# Tuning a helical minibinder against an ArsR/SmtB regulator

The most distinctive residue of this site is a phenylalanine on the target's first helix, which several side chains of the starting binder surrounded. The target is an ArsR/SmtB family metalloregulatory transcription factor from Actinomycetes, and the binder has 67 residues in three helices. All structures and binding effects here were computed, not measured.

Target: MDAPLHRRKAEFFKTLGHPARIRILELLSQRDHAVHELLEQIDIGPSNLSQQLAVLRRHALVVSRRHGNEVLYSLGMPEAARLLEVARSIVEHPDAAGVRLPEADADREHHRPGAPPDGRE

Starting binder: MSEEEIKKAIEQIVEVVKKAAKSGDRDEFEESFFEIVDSNPDKSPQFILLAAAVFTRIIEYFEKLKS

Each round applied one or more swaps to the parent, meaning the best design up to that point.

## Binder helix 3 and its neighbors

Round 1 was Q46V/F55E/T56Y. Binder Gln46 had hydrogen-bonded to the backbone of target Ala60, Phe55 had rested on target Ala10 and Phe13, and Thr56 on target Gly17 and Ile22. Predicted affinity was far lower, and no reliable complex emerged. Burying a charge beside Phe13 could have been costly, but the swaps were not separated.

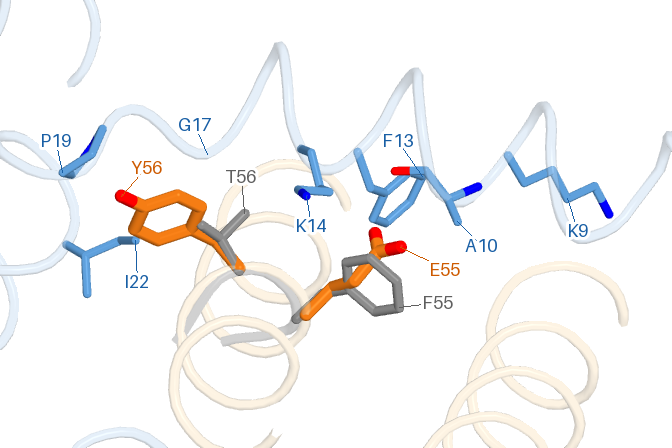
T56Y and F55E overlaid on the parent's pose near target Phe13 and Ile22, with old side chains gray, new ones orange and target residues blue. Throughout, dashed lines are the polar contacts of just the one model drawn; a bond that most other predictions lack is treated as absent in the text.

Round 2 tried Q46Y/L50E/E60L. Besides Gln46, it replaced binder Leu50, nestled among target Met77, Ala80, Leu83 and Leu84, and Glu60, which grazed target Pro19. The set was expected to hurt badly, and the binder's placement became uncertain. A carboxylate in that greasy pocket is one plausible cause.

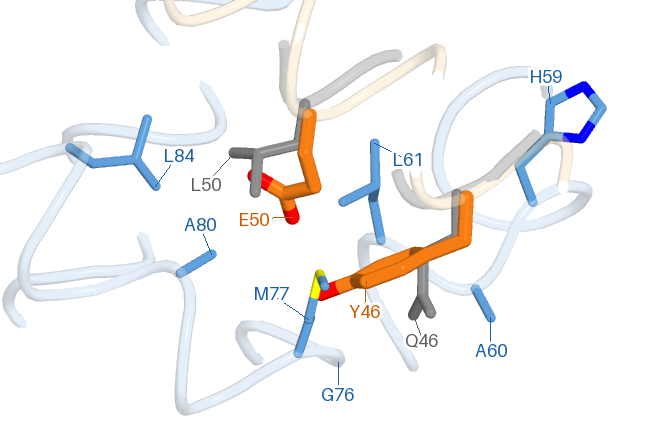
L50E and Q46Y overlaid on the parent's pose near target Ala60, Met77 and Leu84.

Round 3 made T56N alone, at the threonine lying against target Gly17 and Ile22. Predicted affinity was higher, so this became the parent. Asn56 hydrogen-bonded to the backbone of target Phe13, while binder Ile59 lost contact with target Lys14. The amide probably reached a backbone partner that threonine could not.

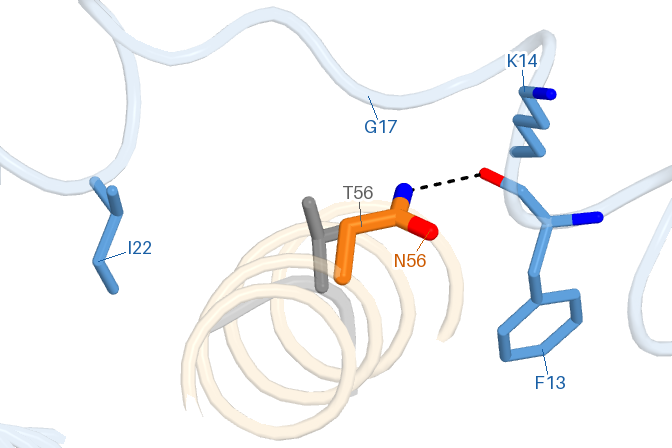
T56N beside target Phe13, Lys14, Gly17 and Ile22.

Round 4 combined E3R/V17W/N56L. Binder Glu3 had sat near the like-charged target Glu79, Val17 had touched target Ile90, and Asn56 had held its new hydrogen bond. Modelled affinity fell steeply, leaving no trustworthy pose. Leucine's side chain cannot make that bond, and tryptophan may have been too bulky.

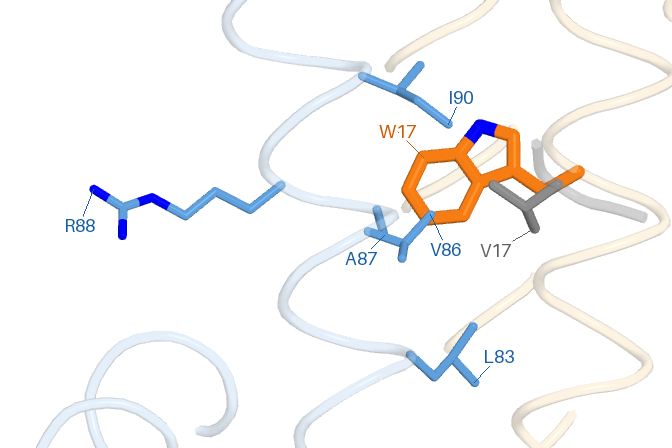
V17W overlaid on the parent's pose near target Val86, Ala87 and Ile90.

In round 5, R57N replaced a binder arginine that lay against target Ile22 and Val91 and formed a salt bridge with target Glu26. Predicted affinity came out much lower. With no dependable pose, it was unclear whether losing arginine or introducing asparagine, a poor helix former, was responsible.

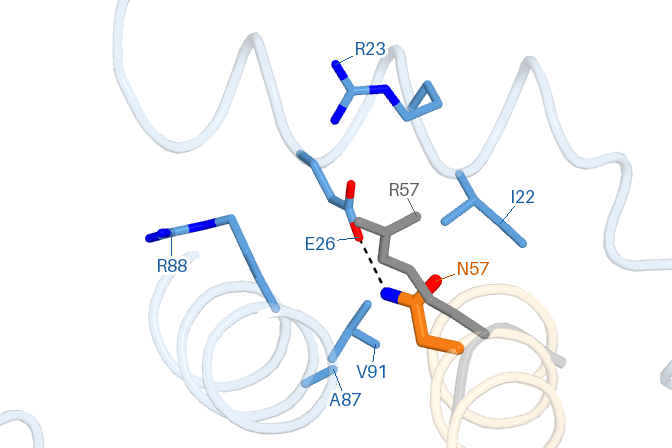
R57N near target Ile22, Glu26 and Val91.

Round 6, N56G, removed the side chain bonded to the backbone of target Phe13. This was expected to hurt. Gly56 only brushed target Ile22, although binder Leu49 picked up target Val55. The missing bond and glycine's flexibility within a helix probably both contributed.

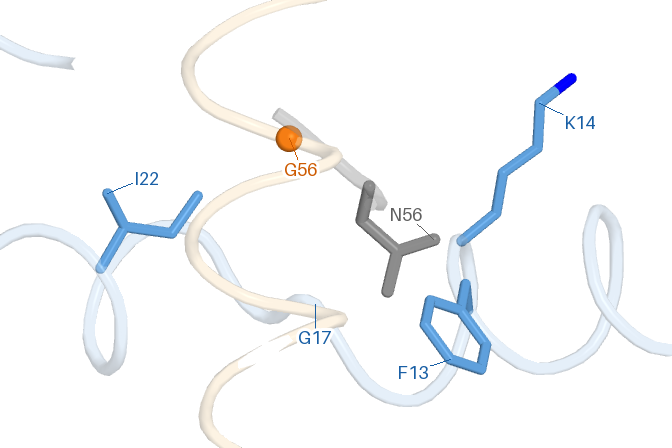
N56G near target Phe13 and Ile22.

Round 7 brought I48E/A53L/Y61F. Binder Ile48 had leaned on target Phe13, Ala53 on target Ile22, and Tyr61 on target Ile90, Val91 and Pro94. Together the swaps were expected to help, and all were carried forward.

Leu53 now reached target Arg21 as well as Ile22, Phe61 added target Val99, and Glu48 only skimmed target Phe12 and Phe13. Elsewhere, binder Ala21 gained a backbone-to-backbone hydrogen bond with target Arg100, and binder Leu65 met target Pro102. Broader nonpolar packing may explain the gain, though no single swap can be credited.

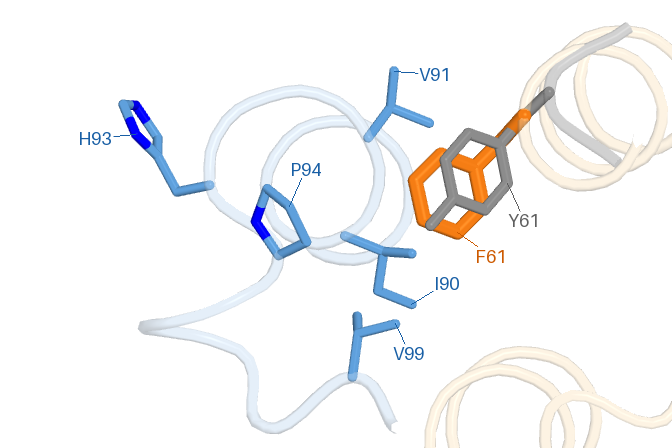
Y61F among target Ile90, Val91, Pro94 and Val99.

## Binder helix 1 and the surrounding rim

Round 8 was V17L/K22R/S44D. Binder Val17 had only grazed target Leu83, Val86 and Ile90, Lys22 had brushed target Gly98 and Arg100, and Ser44, in a loop, had no lasting contact. Predicted affinity rose, making this the new parent.

Leu17 settled against target Leu83, Val86 and Ala87, while Arg22 and Asp44 stayed as peripheral as their predecessors. Binder Ile6 gained target Met77, and the Leu65 contact disappeared. Leucine's longer reach plausibly filled a gap, but it was never tested alone.

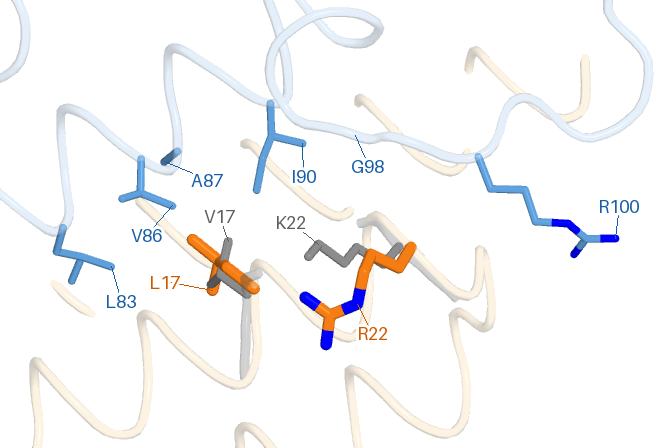
V17L and K22R near target Leu83, Val86, Ala87 and Arg100.

Round 9 tried A21T/P45I/Q46E. Binder Ala21 had fitted against target Ile90 and Val99 while bonding to Arg100. Pro45 had skimmed target His59, and Gln46 had lain on target Leu61 and Met77 while bonding to Ala60. Computed affinity was far lower, with no convincing pose. Threonine may have crowded a tight spot, and glutamate cannot donate a hydrogen bond as glutamine can.

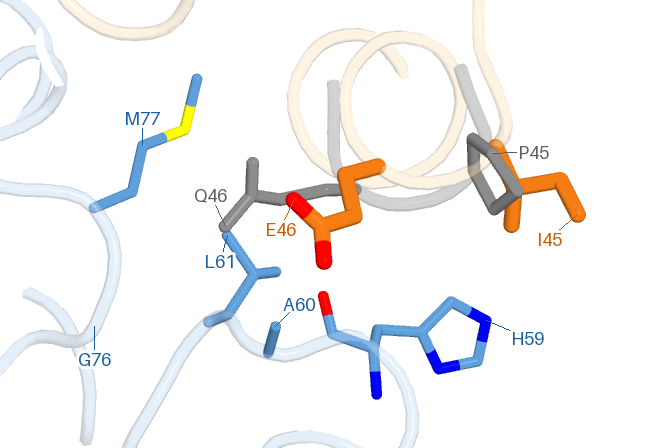
Q46E and P45I overlaid on the parent's pose near target His59, Ala60 and Leu61.

Round 10, E11Y, changed a binder glutamate with no persistent target contact. Predicted affinity was essentially unchanged, and the parent stayed. Tyrosine found no steady partner either.

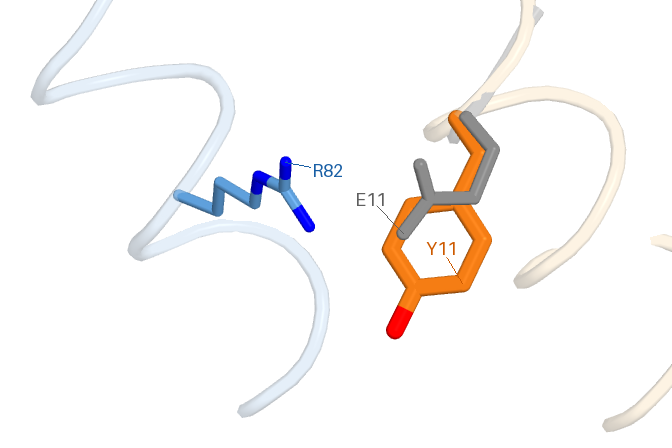
E11Y shown with target Arg82.

Round 11 joined E3K/E31K/V54I. Binder Glu3 had been near target Glu79, Glu31 had brushed target His6, and Val54 had rested on target Leu83. The set was expected to make little difference and was dropped. Ile54 added target Leu84, but the lysines made only glancing contacts, suggesting that these rim charges mattered little.

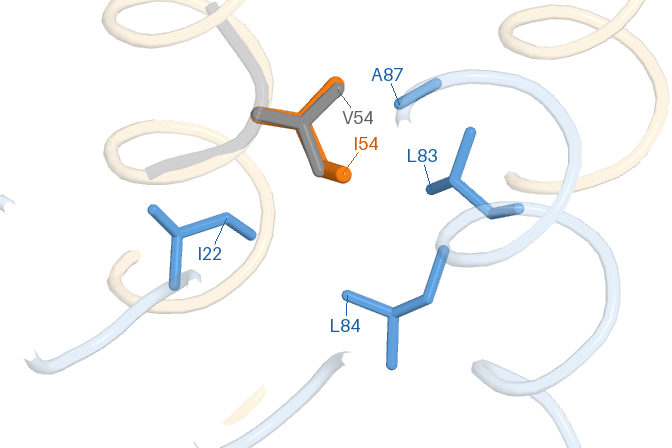
V54I near target Leu83 and Leu84.

In round 12, K18F/A21F/R22D altered binder Lys18, which lay on target Val86 near Arg82, along with Ala21 and Arg22, both beside the target's Arg100 loop. Predicted affinity dropped sharply, and the binder could not be placed reliably. As with threonine earlier, a larger residue at binder position 21 may have displaced that loop, though the accompanying swaps could also be responsible.

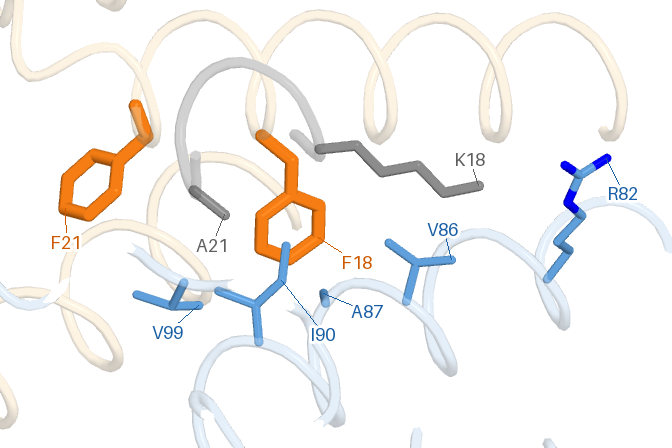
A21F and K18F overlaid on the parent's pose near target Val86, Ile90 and Val99.

## Along binder helices 3 and 2

Round 13 made K64Q at a binder lysine with no stable partner on the target. Modelled affinity held level, so the swap was not kept. Glutamine likewise stayed out of the interface.

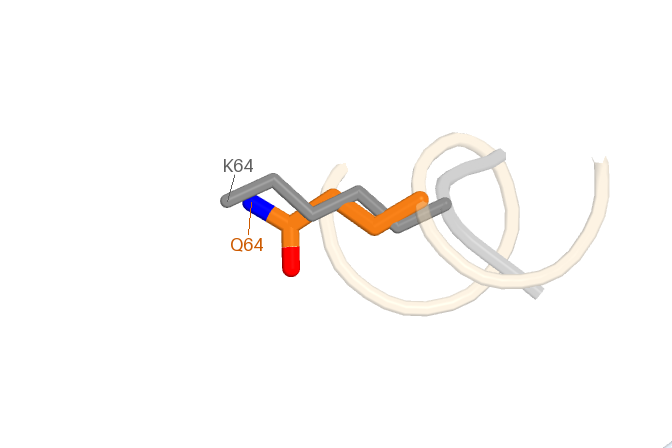
K64Q, with no target residue close enough to draw.

Round 14 isolated V54I, at the valine resting on target Leu83. It was expected neither to help nor to hurt, and the parent remained. Ile54 also reached target Leu84 and Ala87, but binder Leu50 lost Leu84, so packing was perhaps just redistributed.

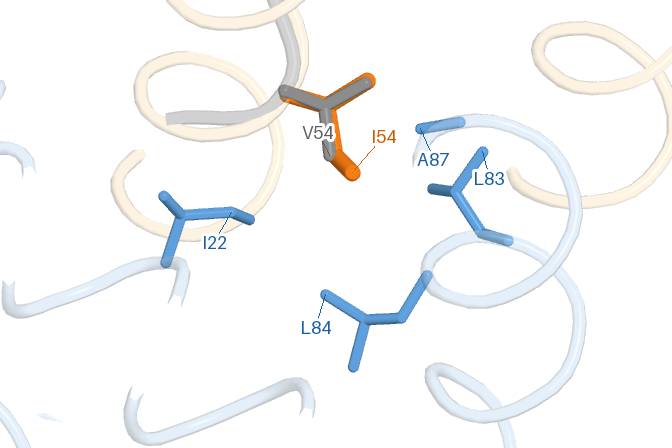
V54I among target Ile22, Leu83, Leu84 and Ala87.

Round 15 tried R57A, where the parent's arginine lay on target Ile22 and Val91 and paired with target Glu26 and Glu92. Predicted affinity stayed about the same, and arginine was retained. Ala57 only grazed Ile22 and Val91. The salt bridges thus looked dispensable, suggesting that R57N had suffered from asparagine itself, although that round used an earlier parent.

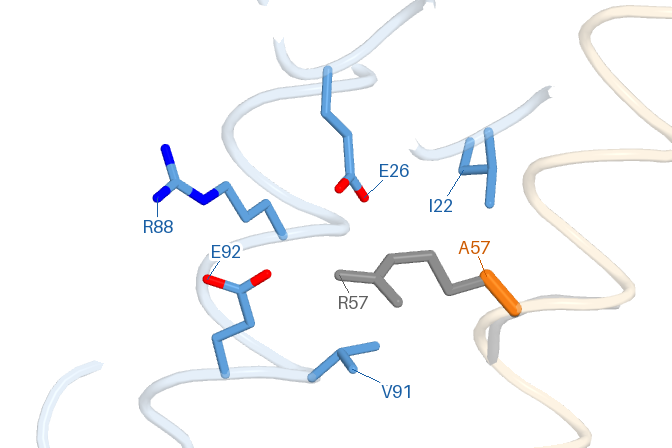
R57A near target Ile22, Glu26, Val91 and Glu92.

Round 16, F34I, replaced a binder ring that covered target His6, Lys9, Ala10 and Phe13. Expected affinity hardly moved, and the parent stood. Ile34 kept all those partners except Phe13, which binder Phe33, Val37 and Asn56 now pressed against, possibly compensating.

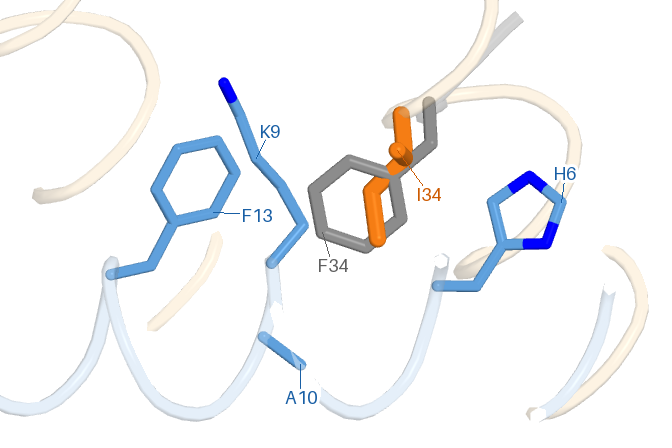
F34I beside target His6, Lys9, Ala10 and Phe13.

## The whole interface

The best design came from round 8 and carried V17L/K22R/S44D/I48E/A53L/T56N/Y61F. Its predicted affinity was far higher than the starting binder's, and its interface was modelled with confidence.

Final binder: MSEEEIKKAIEQIVEVLKKAARSGDRDEFEESFFEIVDSNPDKDPQFELLAALVFNRIIEFFEKLKS

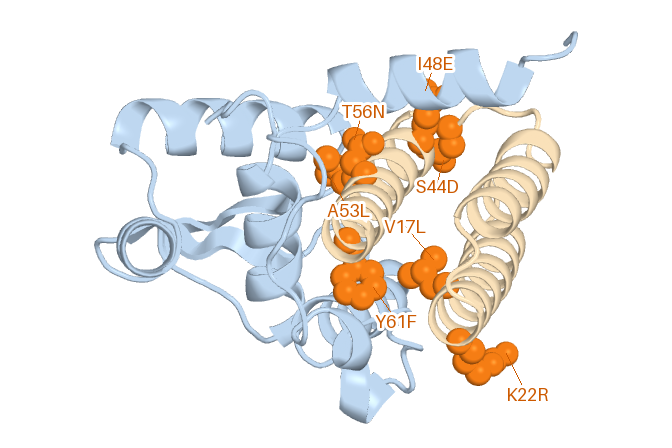
The final complex, with the target pale blue, the binder pale orange and changed side chains as orange spheres.

The predictions favor nonpolar coverage of the target helix from Leu83 to Val91, supplied by binder Leu17, Leu50, Phe61 and either valine or isoleucine at 54. Binder Leu53 covered target Ile22, while Phe55 and Phe34 flanked target Phe13, with isoleucine tolerated at 34. They also favor amides that reach the target's backbone: Asn56, the only gain isolated by a single swap, and probably Gln46.

Binder positions 3, 11, 31 and 64 tolerated change, and 57 accepted arginine or alanine. The predictions argue against glycine at 56 and asparagine at 57. On the weaker evidence of combined swaps, they also discourage charges at 50 or 55, tryptophan at 17 and residues larger than alanine at 21.